A phenylalanine in a loop of the target, a bacterial DinB superfamily protein, offered a hydrophobic surface at the site addressed by a 65-residue minibinder. Nearby helices contributed histidines, further aromatic residues and an arginine. All structures and effects on binding described here were predicted by computation, and none was measured.

Target sequence: MNTETLTQLFARDFETLESEIFAYSTEENLWIKEPGINNSAGNLGLHLAGNLAHFLGAILNNSGYIRDREFEFNGKVDRDELINRIRDSRKTVRETLDNLTPEDFSKTYPLQPFGFEMSTDYFLIHLYSHFSYHLGQINYHRRLLDK

Starting binder sequence: QDFSNKPKTVIKTEEEFEELLKAVEENRASVLKDPDGKYLVLVKGKVYEISESQFKRVVLILMRQ

Here is the predicted structure of the unmutated complex.
Amino acid sequence: MNTETLTQLFARDFETLESEIFAYSTEENLWIKEPGINNSAGNLGLHLAGNLAHFLGAILNNSGYIRDREFEFNGKVDRDELINRIRDSRKTVRETLDNLTPEDFSKTYPLQPFGFEMSTDYFLIHLYSHFSYHLGQINYHRRLLDK
Amino acid sequence: QDFSNKPKTVIKTEEEFEELLKAVEENRASVLKDPDGKYLVLVKGKVYEISESQFKRVVLILMRQ
């Protein structure tokens, strides 16, 4: 596993995420839920920040972060607070990846969120894919609903 | 959290499973394979036992949450 490549991809896509959140012309539109949409863009932003702060920061870097998954999907904050949480998570991701060794990637990831054992490198690739997936959802939410 | 000691509902029909899937899609589920090899879903404080094929369907949803 190449930590440099994963670090560059997360850094690029965190920048894109922040840009998407700032691009909302009306802050309240971040929180719109329409029929057929399970999560607003604001909640997806909270979720991405909490997800990575937990699985990377708390689990791999002993950050002490305590996840509130209920708040990720049901809470609401103003845009400045949302950006602050995203930026904190961005910093945590970079610090965590900087501290990983090649040997760390081949180790079993400490948790089984999907009910089966995974290597750390497999799960890190999943976390990036998951980030990119939700980033696409946020982009479409903005393009369709930020009116 | 260890759910192996909790009372559980065995999902017996596709209709029951489809209702469980709706709750999973609402981001309020977790999963585990217990030491006895049973496939369990926790939703809203309740434990459900499902088949292996049903578990694989749940996992695909969770991976995108």

In the starting model, binder residues V31, V59, L62 and M63 gathered around that phenylalanine, target F114. At the binder's C-terminus, R64 lay against target Y133 and formed a backbone hydrogen bond to H134, while the backbone of Q65 bonded to H47 and H130. Binder loop residue N27 contacted target N39, R69 and F73. Each trial mutated the binder and was compared with the baseline, the best design up to that point.

Trial 1 combined K6E, E19K and K33R and was predicted to be neutral. Positions 6, in a loop, and 19, in helix 1, had no persistent target contact with either charge. In strand 1, arginine rested against target G115, which the lysine had only grazed, but the closer contact brought no net gain.

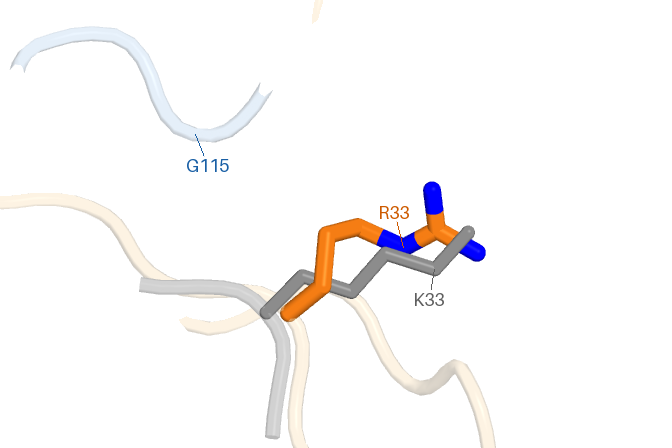
K33R beside target G115, with the old side chain in gray, the new one in orange and target residues in blue. In every panel, a dashed line is a polar contact in that particular model; a bond that most other predictions lack is treated as absent in the text.

In trial 2, E25K with M63K ranked far worse, and the binder could no longer be placed reliably. E25, in helix 1, had only brushed target N38, whereas M63, in helix 2, had nestled against F114, F116 and H126. Putting a charge among these rings was a plausible cause, although the two mutations were not separated.

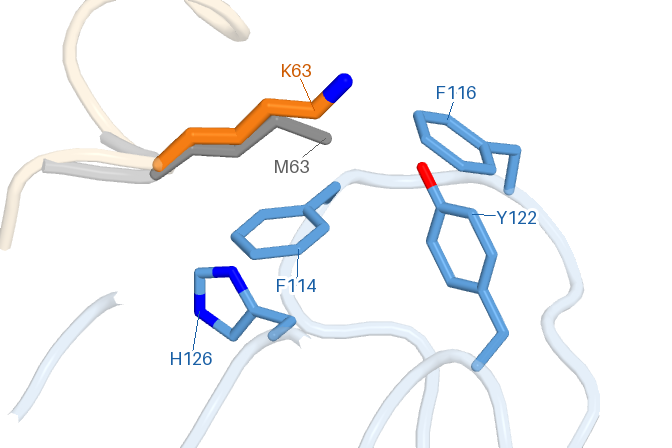
M63K with target F114, F116, Y122 and H126.

The conservative pair E25D and R64K was predicted to be neutral in trial 3. Aspartate gained a hydrogen bond to target N38, and lysine, at the end of helix 2, preserved the arginine's contact with Y133 and backbone bond to H134. Binder N27 lost its contacts with target N39 and F73, perhaps offsetting the new bond.

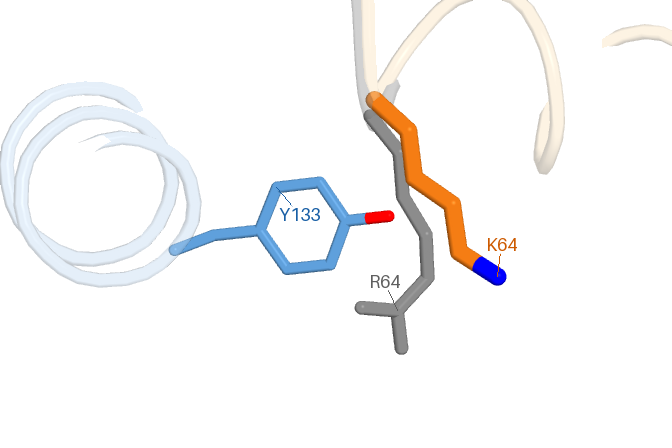
R64K next to target Y133.

Trial 4 introduced L62F, R64E and Q65E, which were computed to be strongly unfavorable. No dependable binding mode emerged. The mutations enlarged a side chain touching target F114 and added negative charge to the end that had engaged Y133 and the histidines. Either crowding or altered electrostatics could have been responsible.

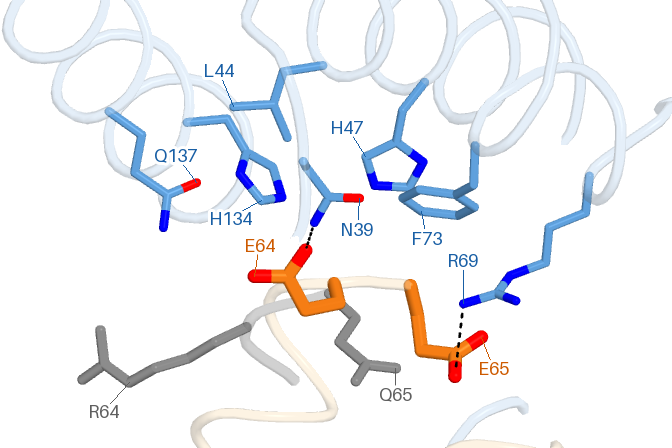
Q65E and R64E with target residues including H47, R69, F73 and H134.

E25L and V31K, in trial 5, were predicted to be highly deleterious and left the binder's position uncertain. Leucine removed a charge at the margin near target N38, and lysine replaced a strand 1 valine that had rested on F114. As in trial 2, a lysine at a hydrophobic contact was the suspected, but unisolated, cause.

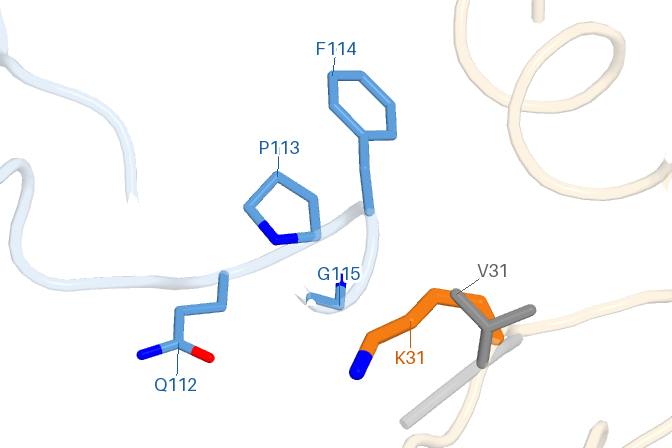
V31K facing target Q112, P113, F114 and G115.

Trial 6 paired R64K with Q65V and ranked worse, again without a well-defined complex. Because R64K had been tolerated in trial 3, suspicion fell on the valine. Q65 had bonded to target H47 and H130 through its backbone, and a β-branched side chain may have made that geometry harder to adopt.

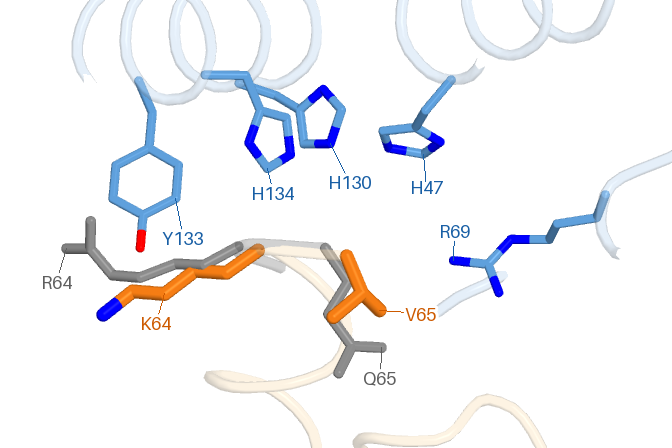
Q65V and R64K with target H47, R69, H130, Y133 and H134.

In trial 7, the loop mutations R28P and S51N ranked better. R28 had lacked a stable partner, whereas proline settled against target F73. The backbone of binder A29 gained a hydrogen bond to target R69, while binder N27 released N39 and F73. Proline suits an aromatic face and restricts loop motion, so it offered the likelier explanation, since position 51 stayed out of contact. Both mutations entered the baseline.

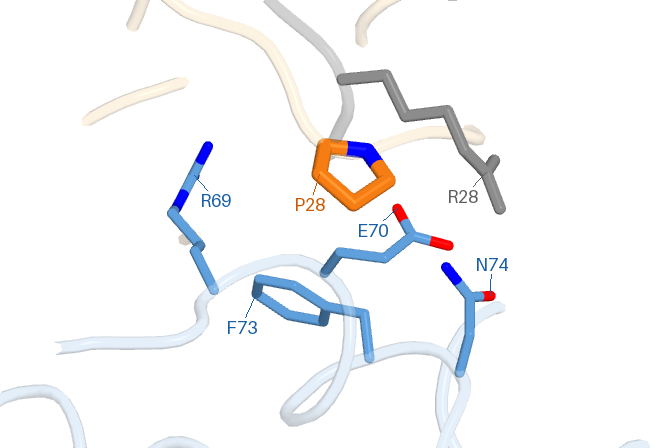
R28P with target R69, E70, F73 and N74.

K33R and L62V were computed to be favorable in trial 8, and both were carried forward. Position 33 only skimmed target G115 with either side chain, and valine maintained the leucine's contact with F114. The neutral result with K33R in trial 1 pointed tentatively to L62V, but the contacts did not explain the gain.

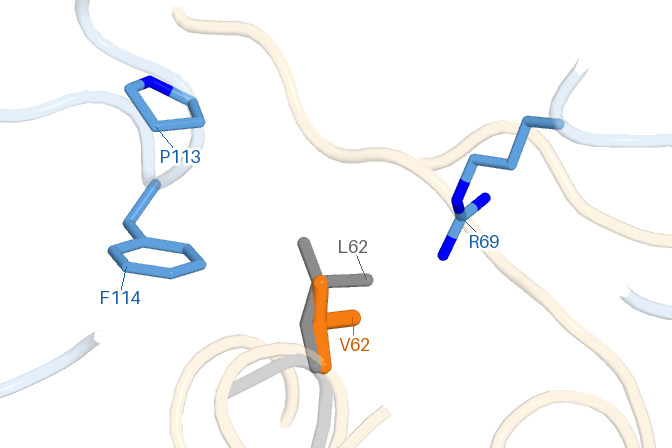
L62V with target R69, P113 and F114.

Trial 9, P28M with A29E, ranked far worse. Methionine still touched target F73 and formed a backbone bond to R69, but position 29 lost its own bond to R69 and brought a carboxylate close to target E70. In helix 2, binder F55 lost contact with target G115, as did V59 with F114. Charge repulsion or the loss of proline's rigidity may have shifted the binder.

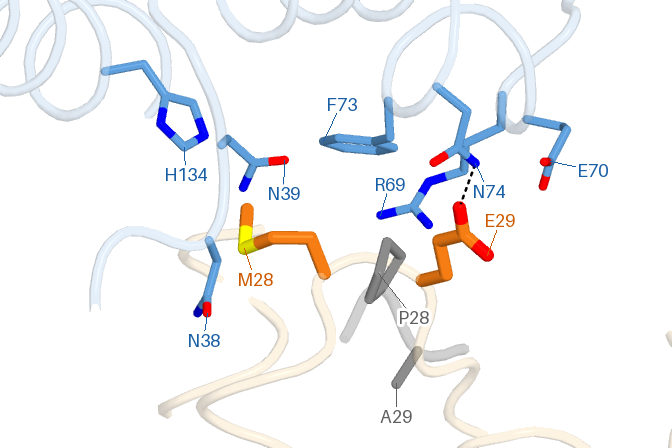
P28M and A29E with target residues including R69, E70 and F73.

For trial 10, E25S and R64G were predicted to be strongly deleterious, and no reliable placement was found. In the baseline, the backbone of E25 bonded to target N38, and R64 engaged Y133 and H134. Glycine removed the side chain that had covered the tyrosine and probably loosened the end of helix 2, though serine may also have contributed.

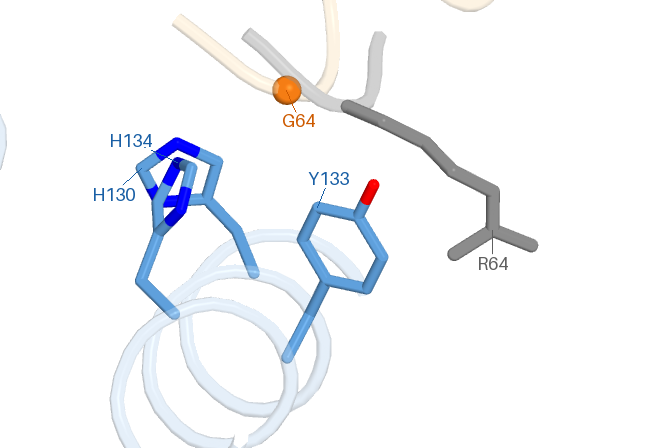
R64G with target H130, Y133 and H134.

A29E and Q65F were computed to be highly unfavorable in trial 11, with the binding mode unresolved. Both replaced residues that made backbone bonds, A29 to target R69 and Q65 to H47, H130 and now also H134. The glutamate may again have been repelled by target E70, and the bulky ring may have fitted poorly among the histidines.

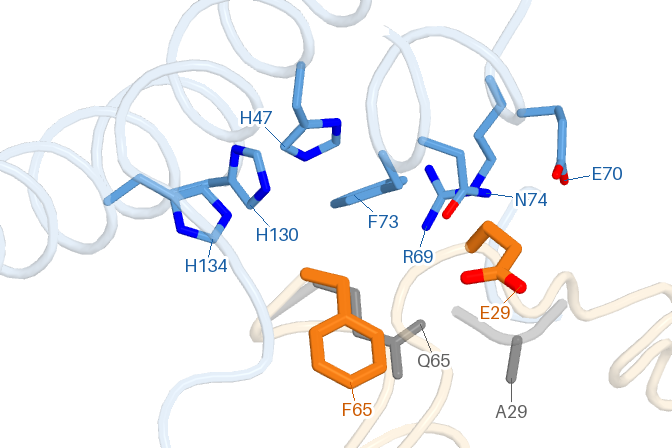
Q65F and A29E with target residues including H47, R69, E70, H130 and H134.

Trial 12 combined K6E, S30E and L32M and ranked level with the baseline. Position 6 remained out of contact. In strand 1, glutamate grazed target R69 just as serine had, without forming a salt bridge. Methionine newly brushed target G115, and binder R33 settled against the same glycine. These peripheral contacts apparently added little.

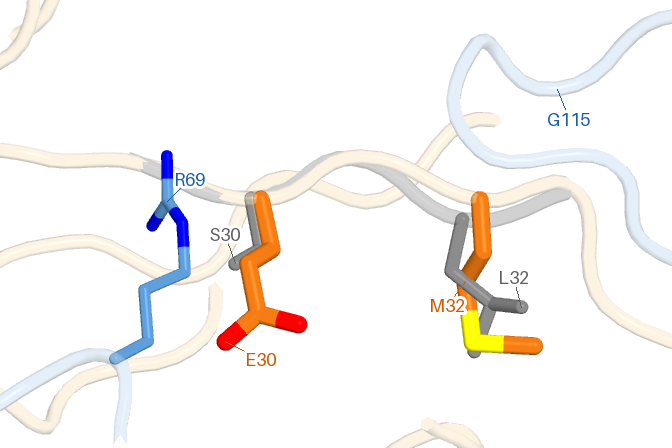
S30E and L32M near target R69 and G115.

In trial 13, E25Q with Q65V ranked far worse. Glutamine at position 25 retained the backbone bond to target N38. The terminal valine, however, lay against F73 and no longer bonded to H47, H130 or H134. Together with trial 6, this suggested that a hydrophobic contact was a poor substitute for the histidine bonds.

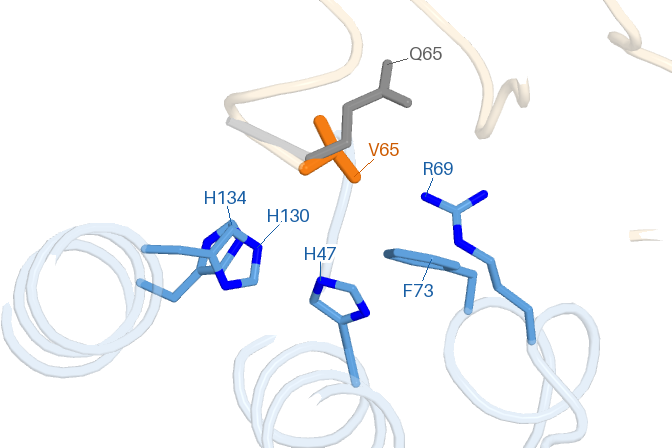
Q65V with target H47, R69, F73, H130 and H134.

The mutations of trial 14, A29L and V62M, were predicted to be strongly deleterious. Leucine kept the backbone bond to target R69, methionine stayed against F114, and binder Q65 even gained a hydrogen bond to R69. The contacts thus left the decline unexplained, although position 29 had again been enlarged.

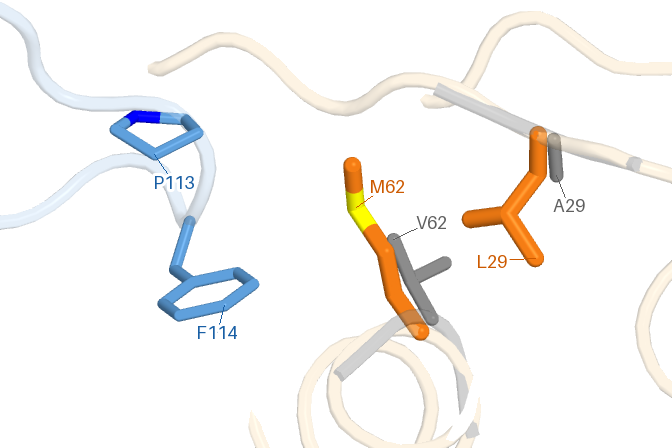
V62M and A29L, with target P113 and F114.

Trial 15 tested V31M and F55Y, which were computed to be unfavorable. Valine had sat firmly against target F114, whereas methionine only skimmed P113 and F114. Tyrosine exchanged the phenylalanine's contact with G115 for a hydrogen bond to the backbone of F114. The new polar bond apparently failed to compensate for looser hydrophobic contact.

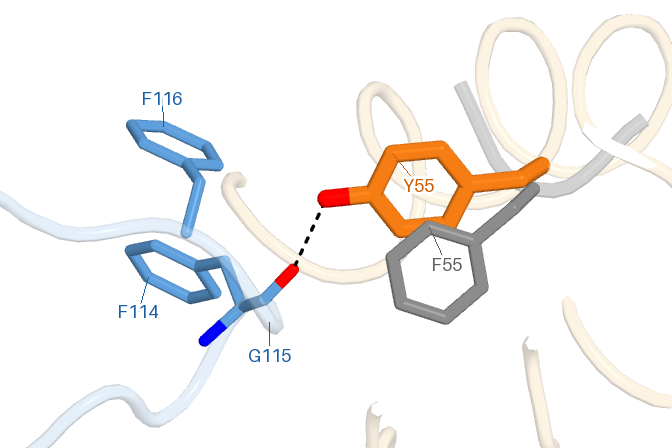
F55Y beside target F114, G115 and F116.

K6E, L42K and V62R were predicted to be beneficial in trial 16 and became part of the baseline. Neither position 6 nor position 42, in strand 2, contacted the target before or after. Arginine preserved the contact with target F114, presumably through its aliphatic stem, despite bringing its charge near R69. No new attraction accounted for the gain, which could not be assigned to one mutation.

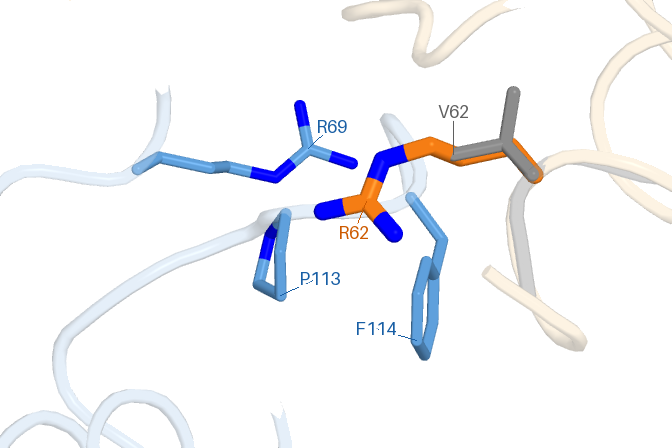
V62R with target R69, P113 and F114.

In trial 17, P28T with S30W ranked worse. Threonine still met target F73, tryptophan made only glancing contact with R69 and E70, and binder Q65 gained a hydrogen bond to R69. The loop may have lost the restraint of proline, while the large indole found little surface to cover.

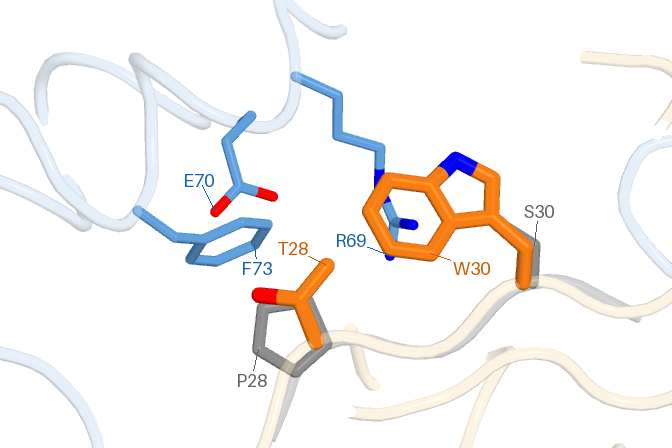
P28T and S30W with target R69, E70 and F73.

Trial 18 introduced A29R and V59R and was computed to be strongly unfavorable. R29 traded the backbone bond to target R69, now made by binder P28, for a salt bridge with E70. R59 kept the contact with F114, bonded to its backbone and reached F116. However, binder V31 lost target F114, F55 lost G115, and Q65 lost its bond to H134. The long side chains seemed to gain local interactions by displacing the wider interface.

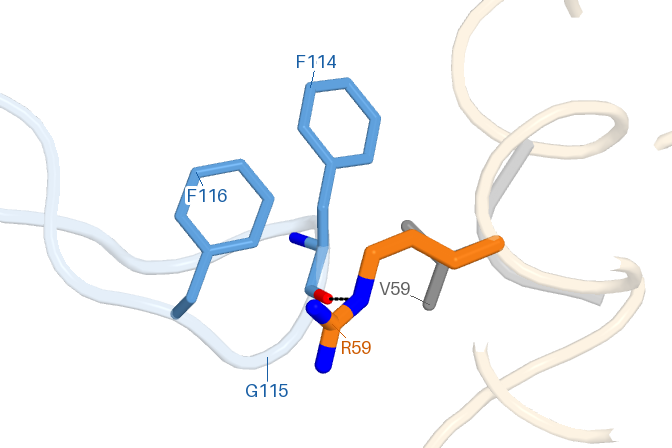
V59R against target F114, G115 and F116.

The best design overall was that of trial 16, which carried K6E, R28P, K33R, L42K, S51N and L62R relative to the start. It ranked far better than the starting design, and its interface was predicted with confidence.

Final binder sequence: QDFSNEPKTVIKTEEEFEELLKAVEENPASVLRDPDGKYLVKVKGKVYEINESQFKRVVLIRMRQ

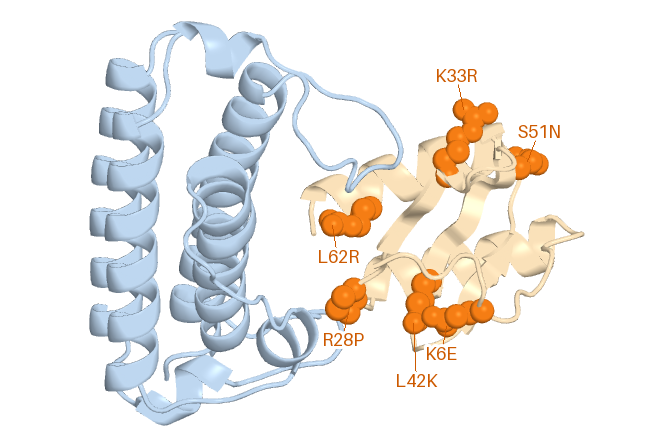
The whole final complex, with the target in pale blue, the binder in pale orange and side chains that differ from the start as orange spheres.

For this target, the predictions favored a largely hydrophobic cluster around F114, formed by binder V31, V59 and M63, with M63 extending to target F116 and binder F55 covering G115. Position 62 also touched F114 but accepted leucine, valine or arginine. At the C-terminus, they favored a long, basic side chain at position 64 against target Y133, and glutamine at position 65 with its backbone bonded to H47, H130 and H134. In the binder loop, they favored proline at position 28 against target F73 and alanine at position 29 with its backbone bonded to R69. Binder E25 added a backbone bond to target N38.

The predictions disfavored designs with charged residues at positions 31, 59 or 63, glycine or glutamate at position 64, or a hydrophobic or acidic residue at position 65. Every enlargement of A29, whether acidic, basic or hydrophobic, accompanied a large decline, suggesting a need for small size. Because mutations were always tested in combination, these preferences remained inferences. Across the trials, extra hydrogen bonds or a salt bridge brought no predicted benefit when the F114 cluster or the histidine bonds were disturbed.